Side-chain substitutions in a nanobody designed against a Bacillales lipoprotein

The site on this putative lipoprotein from Bacillales posed a problem of mixed chemistry. Its strands and loops placed aromatic and aliphatic side chains beside charged ones, so a binder had to cover nonpolar surface without stranding polar groups away from water.

Target sequence: MEVEEHYINVQKRIGDEAYYEDINVITDREQVQKVKQIINKIEWKIGVKLKMDRPADYRFTFQYTNPEVKEHERLYEIWLNPYKDRLQLIIDSESKYAIADKINSAELFEILTGEKLSDQ

Starting nanobody (VHH): EVQLLESGGGLVQPGGSLRLSCAASGRTFSDYNIGWFRQAPGKGREFVATIYSYNGRTYYGDSVKGRFTISRDNSKNTAYLQMNSLRAEDTAVYYCAASELFAFVPISEEVYDYWGQGTQVTVSS

Folding the sequences together gives this model.
């Protein structure tokens, strides 16, 4: 059974407040599937709402390419660690968080932004 | 995957000083933020202090600010809590805790994934 196709909308924080600009739209089917694979294999911790000291550095959503398909939008929020080699992800609406390993962090960031995590 | 062991607790007179140690074993101590919490009999855990791994900044609970100092020595995989001007109300079991998180507010227990067994501090005349 074919699942409706998604694209990914990526936003980056402007300044110190929760104000975001769109920086990328990922429509390539193979890249979208790689992001889904990474999200599915990282270890999510569930049932905890975290209090953060700044807004997320980046955020992204999966959206259906068919505008007639409706579902609840899940917002993925991302913080970079100070060494720029790992990503912290939060899905606040589901009280989930994860810290991706270095390999998954580098791959995910490059797909989402087109930039290397190590260059940040 | 880090294991934490507190030490240095004991009995001390009011106005005295004590230094607690939090020794870490396992991976990569330098990646962990270290916090101290305390729990007096019949009460919930209270945030005491945190030292962040990534910038070395410290954060203190209001009840201990100016009297307690948190520090770390990554070469010894150990964090310290220097407690000065101790009062009877500082009597508690003191726990160290660790977190890999970044950009978090340190006062909530939920941000710490790893906990020691605790060490008793008793301030009594």
């Amino acid at each position: 059974m074919e699942v409706e196709e998604h694209y990914i909308n990526v936003q980056k924080r402007i300044g110190d407040e929760a104000y975001y600009e769109d920086i990328n739209v990922i429509t390539d089917r193979e890249q979208v599937q790689k992001v889904k694979q990474i999200i599915n294999k990282i270890e999510w911790k569930i049932g905890v709402k975290l209090k953060m000291d700044r807004p997320a550095d980046y955020r992204f959503t999966f959206q259906y390419t068919n505008p007639e398909v409706k579902e609840h939008e899940r917002l993925y929020e991302i913080w970079l660690n100070p060494y720029k080699d790992r990503l912290q992800l939060i899905i606040d609406s589901e009280s989930k968080y994860a810290i991706a390993d270095k390999i998954n962090s580098a791959e995910l960031f490059e797909i989402l932004t087109g930039e290397k995590l190590s260059d940040q | 995957e880090v294991q934490l062991l507190e030490s240095g607790g004991g009995l001390v007179q009011p106005g005295g000083s004590l230094r607690l140690s939090c020794a870490a074993s396992g991976r990569t101590f330098s990646d962990y933020n270290i916090g101290w919490f305390r729990q007096a009999p019949g009460k919930g855990r209270e945030f005491v202090a945190t030292i962040y791994s990534y910038n070395g900044r410290t954060y203190y609970g209001d009840s201990v600010k100016g009297r307690f100092t948190i520090s770390r020595d990554n070469s010894k995989n150990t964090a310290y809590l220097q407690m000065n001007s101790l009062r009877a109300e500082d009597t508690a079991v003191y726990y160290c805790a660790a977190s890999e998180l970044f950009a978090f507010v340190p006062i909530s227990e939920e941000v710490y994934d790893y906990w020691g067994q605790g060490t008793q501090v008793t301030v009594s005349s």

Computation, not measurement, supplied every structure and every judgment of whether binding rose, fell or held. Residues were numbered sequentially along each chain, not by an antibody scheme. Each variant was built from and compared with the best design so far, termed the working design.

Y54G+F104N+V105S seemed to diminish predicted affinity. In the starting binder, Y54 in CDR2 had rested on target P82. In CDR3, F104 had only grazed the target, while V105 had lain against target K51 and D53 and shared a backbone hydrogen bond with K51. The variant could not be placed reliably, so its contacts were unknown. Losing so much nonpolar surface at once may have been responsible, and the starting design was retained.

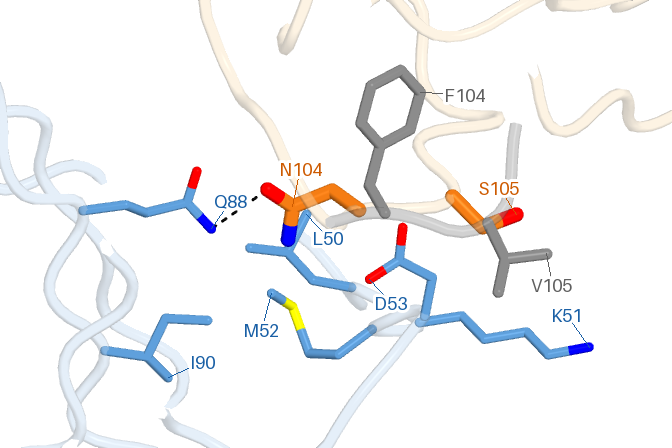
Binder V105S and F104N beside target K51, M52 and D53, with old side chains in gray, new ones in orange and target residues in blue. In every panel, a dashed line is a polar contact in that particular model; some don't hold up in repeat predictions, and the text doesn't count them.

With E100I+F104A+D113Q engineered into CDR3, the target was predicted to find the binder a tighter partner. Binder position 100 exchanged a salt bridge with target R86 for packing against target I99. The small A104 settled onto target M52, which phenylalanine had scarcely reached. Q113 kept the hydrogen bond to target Y97 but gave up the salt bridge to K45. Closer nonpolar packing may have outweighed the two ion pairs, which often contribute little when exposed to water. This variant became the working design.

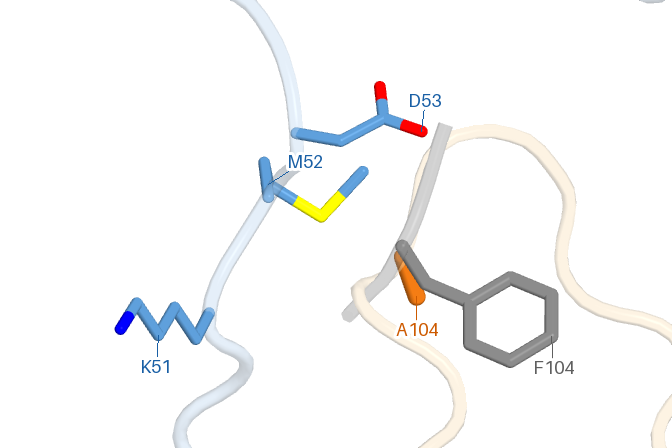
Binder F104A with target K51, M52 and D53.

When Y54L+F102P+A103P was put into the binder, computed affinity fell sharply. Binder F102 had contacted six target residues, including W79, L80 and I99, with a backbone hydrogen bond to Q88. A103 had paired with the backbone of target D53, and Y54 had covered target P82 and Y83. No dependable pose emerged. Proline lacks an amide hydrogen and restricts the main chain, so two in succession plausibly disrupted this hydrogen-bonded stretch.

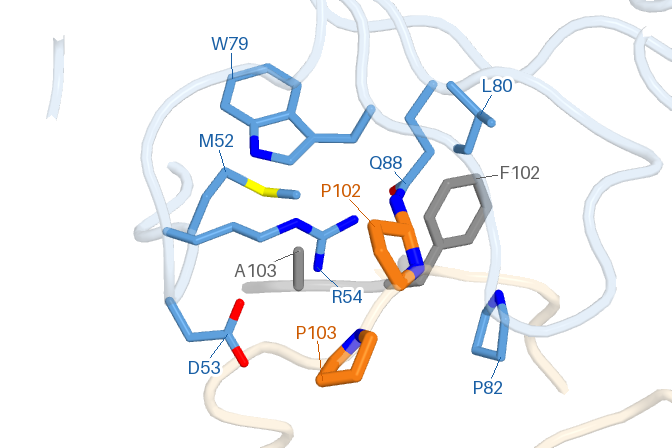
Binder F102P and A103P near target D53, W79, L80 and Q88.

The A103R+E110K variant was modelled as a much weaker binder than the working design. Binder A103 had sat against target W79 while bonding to D53, whereas E110, also in CDR3, had only brushed target V48, K49 and L50. The new binding geometry was uncertain. Arginine may have been unwelcome near target R54, another positive residue, although the two substitutions were not tested separately.

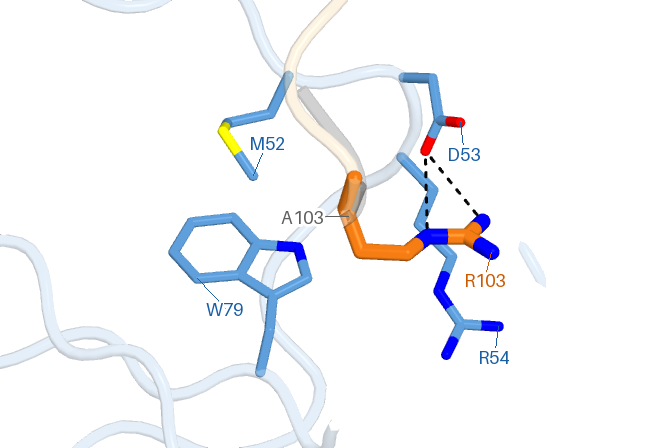
Binder A103R with target M52, D53, R54 and W79.

With L101I+A103E, predicted affinity rose. Binder I101 retained target Y97 and I99 but lost L50, and E103 reproduced alanine's contacts with target D53 and W79. The larger changes occurred elsewhere: binder S53 gained a hydrogen bond to target Y83, and binder F102 moved from target L80, N81 and L87 to P82 and Y83. The substituted residues' own contacts did not explain the improvement, which may have come from this rearrangement. Both substitutions were carried forward.

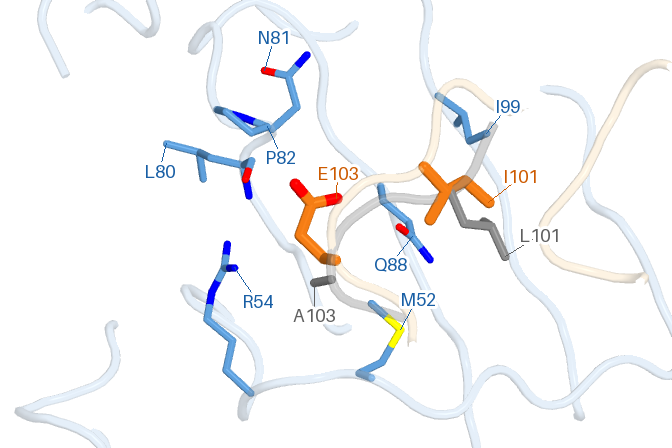
Binder A103E and L101I among target M52, R54, P82, Q88 and I99.

F102V+E103Q appeared to reduce computed affinity greatly. The ring of binder F102 had lain on target P82 and Y83, and E103 had engaged target D53 and W79. No trustworthy placement was found for the variant. Valine was probably too short to replace the ring, though neutralizing position 103 could also have contributed.

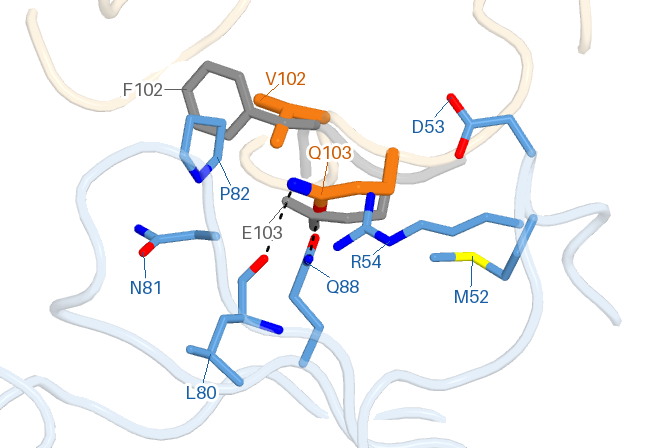
Binder E103Q and F102V near target D53, R54, N81 and P82.

Introducing Y54N+F102L+E103D gave the target a far looser predicted partner. Binder Y54 and F102 had both packed against target P82 and Y83, with Y54 adding a backbone hydrogen bond to Y83. The variant removed both rings and shortened the acidic side chain that had touched target W79. Its pose was unresolved, but proline and tyrosine stack well with aromatic rings, so losing both partners was a plausible cause.

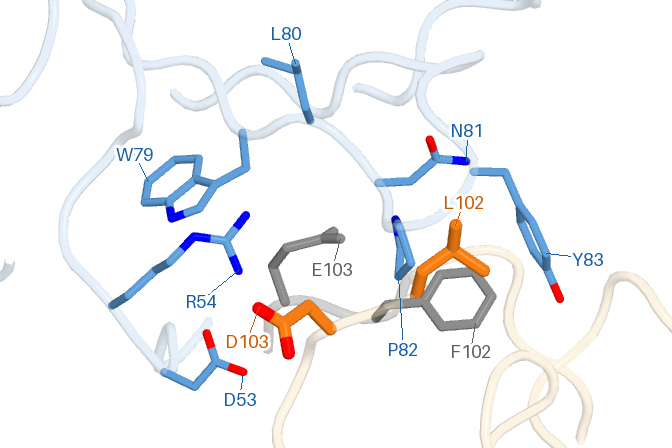
Binder E103D and F102L, overlaid on the earlier design's pose, with target D53, W79, P82 and Y83.

When S30R+D31W+I101P was introduced, modelled affinity dropped steeply. In CDR1, S30 and D31 had made only glancing contact with target Y83 and K102, respectively, while binder I101 had packed against target Y97 and I99. The complex could not be modelled with confidence. Proline may have distorted CDR3, or the two bulky CDR1 residues may have crowded the edge of the interface.

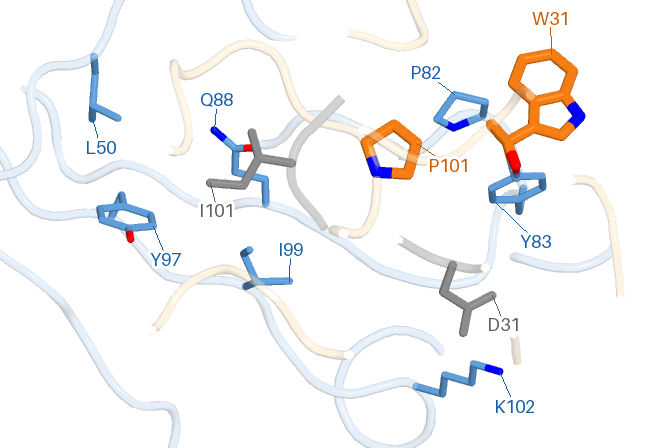
Binder I101P and D31W with target Y83, Y97, I99 and K102.

Built from the same working design, Y54F+I101A was predicted to be by far the weaker binder. F54 still covered target P82 and Y83 but lacked the backbone hydrogen bond to Y83. A101 made no lasting contact where isoleucine had reached target Y97 and I99. The pose shifted: binder F102 left target Y83 for N81, Q88 and I99, and binder E103 lost target W79. This suggested that position 101 needed more bulk to seat the loop, although its effect was not isolated.

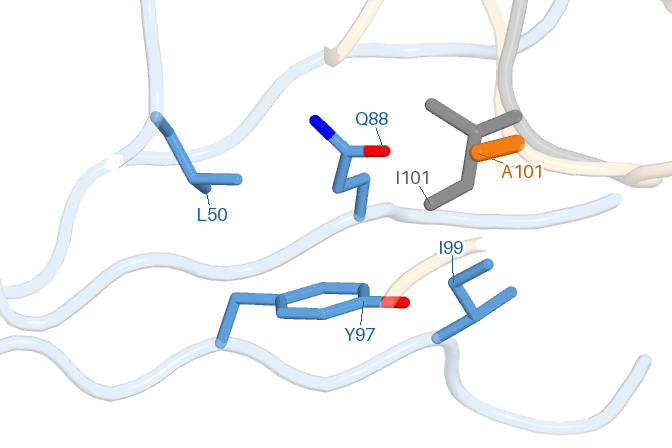
Binder I101A with target L50, Q88, Y97 and I99.

With S30M+E103A+E110L, computed affinity fell substantially. Binder M30 found no stable partner, and A103 preserved the contacts with target D53 and W79. L110, like the glutamate in the working design, touched target V48 and made a backbone hydrogen bond to Y97. These local contacts explained little. Elsewhere, binder S53 and Y54 both lost their hold on target Y83, which may have cost more than binder I101 and F102 gained against target L50, W79 and L80.

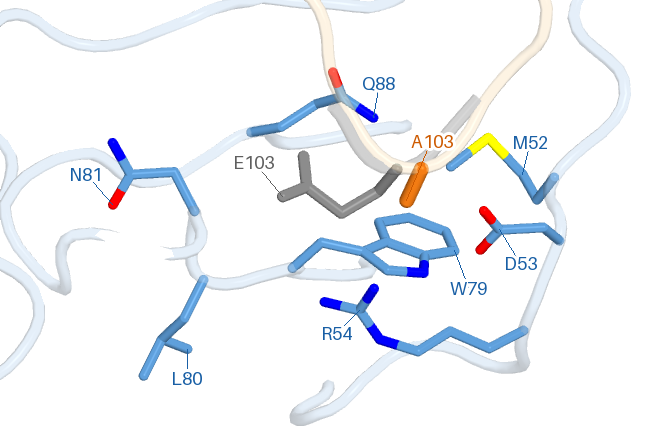
Binder E103A beside target D53, R54, W79 and L80.

I101L+E103F+E110K seemed to enhance predicted affinity. The restored binder L101 reached target L50 and Q88 as well as Y97 and I99. F103 kept the backbone bond to target D53 and spread across R54, W79 and P82, all side chains that can stack with a phenyl ring. K110 added a hydrogen bond to the backbone of target G47, and binder F102 and Q113 regained hydrogen bonds to target Q88 and Y97, respectively. Broader packing and additional bonds probably acted together, and the variant became the working design.

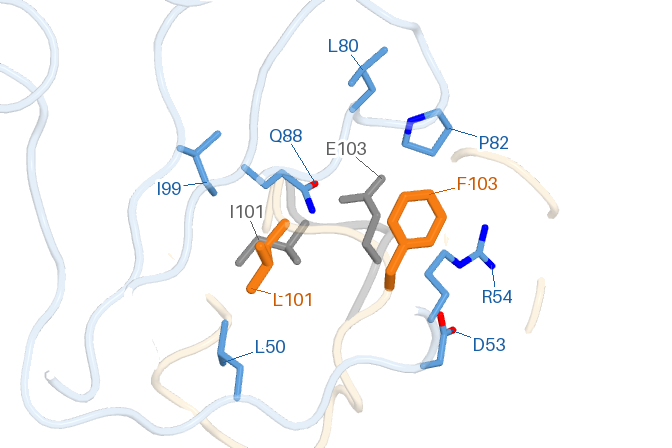
Binder E103F and I101L with target L50, D53, R54, P82 and I99.

Once S53M+F102W was engineered in, the binder was expected to be a looser partner for the target. Binder M53 lacked the hydroxyl of serine and lost the hydrogen bond to target Y83. W102 extended its packing to target R86, Q88 and I99 but also left Y83. Binder I100 lost target R86, and binder K110 lost target V48 and Y97. The larger ring apparently did not compensate for these losses.

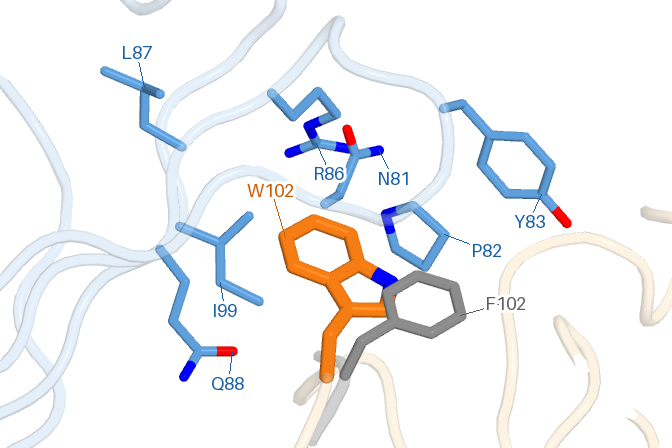
Binder F102W among target N81, P82, Y83, R86 and Q88.

When V105S+K110D was placed in CDR3, predicted affinity increased. Binder S105 only skimmed target K51, giving up valine's packing and backbone hydrogen bond. D110 lost the bond to target G47, kept the contacts with V48 and Y97, and added a backbone hydrogen bond to K45. A negative charge may have suited this lysine-bearing loop, although no salt bridge was seen and the contacts did not clearly explain the net gain. Both substitutions were kept.

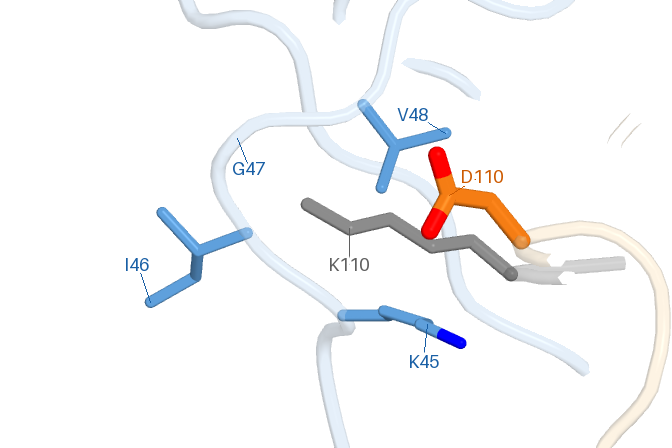
Binder K110D with target K45, I46, G47 and V48.

The Y54R+L101F variant was computed to bind more weakly than the working design. Binder R54 stayed on target P82 and hydrogen-bonded to its backbone, but neither it nor binder F102 still packed against target Y83. F101 added target M52 and I90 to leucine's contacts. Any benefit from that extra coverage may have been outweighed by the release of target Y83.

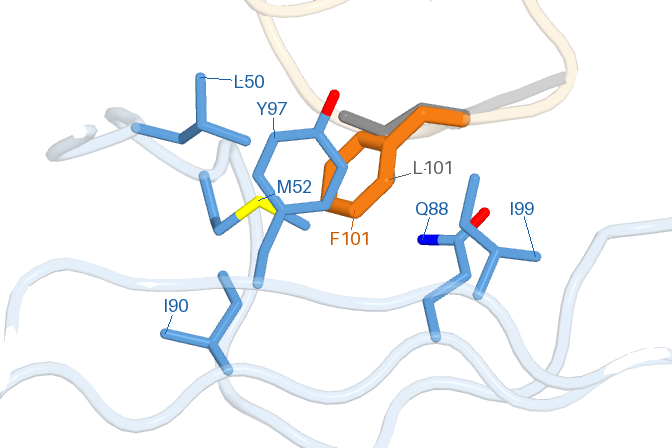
Binder L101F with target L50, M52, I90, Y97 and I99.

With I100E+F102W+D110K, modelled affinity declined sharply. Binder E100 formed a salt bridge with target K45 and kept I99, while W102 spread over target L80, R86, L87 and their neighbours but left Y83. K110 retained target V48 without the backbone bonds to K45 and Y97. The pose moved, bringing new contacts with target K51, M52 and D53 but separating CDR2 from target Y83 and binder L101 from target I99. The new interactions seemingly could not replace those displaced.

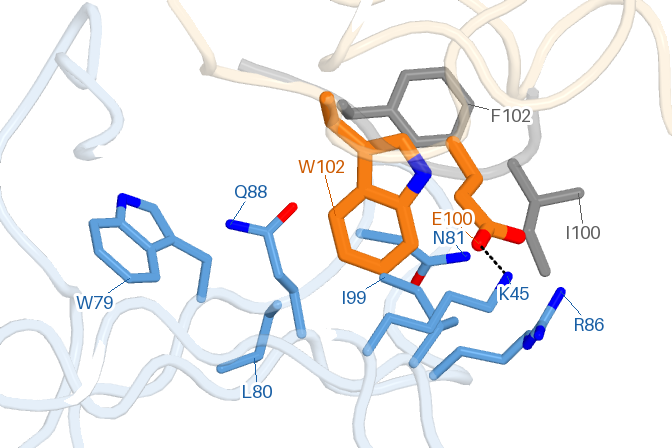
Binder F102W and I100E near target K45, L80, R86, Q88 and I99.

The best design overall was the one produced by V105S+K110D. It differed from the start by E100I+A103F+F104A+V105S+E110D+D113Q, had a confidently modelled interface and was predicted to bind far better.

Final nanobody: EVQLLESGGGLVQPGGSLRLSCAASGRTFSDYNIGWFRQAPGKGREFVATIYSYNGRTYYGDSVKGRFTISRDNSKNTAYLQMNSLRAEDTAVYYCAASILFFASPISEDVYQYWGQGTQVTVSS

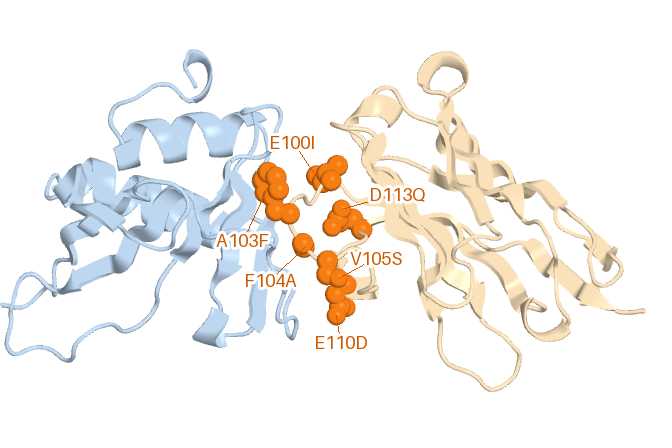
The final complex, with the target in pale blue, the binder in pale orange and side chains that differ from the start as orange spheres.

The predictions favored an interface carried by a nonpolar run in CDR3, though every variant combined substitutions and single-position preferences remained inferences. Binder I100 lay on target R86 and I99, and a medium aliphatic residue at 101, leucine or isoleucine, covered target Y97 and I99. Phenylalanines at 102 and 103 packed around target P82, with backbone bonds to Q88 and D53. In CDR2, the small polar S53 and aromatic Y54 held target Y83. Binder position 110 accepted either charge, with aspartate in the best design, Q113 supplied a neutral hydrogen bond to target Y97, and small residues sufficed at binder positions 104 and 105.

The predictions disfavored variants with proline at binder positions 101 to 103, alanine or phenylalanine at 101, arginine at 103, or any tested replacement of Y54 or F102. They also disfavored extra packing or a new salt bridge whenever it came with a loss of contact with target Y83.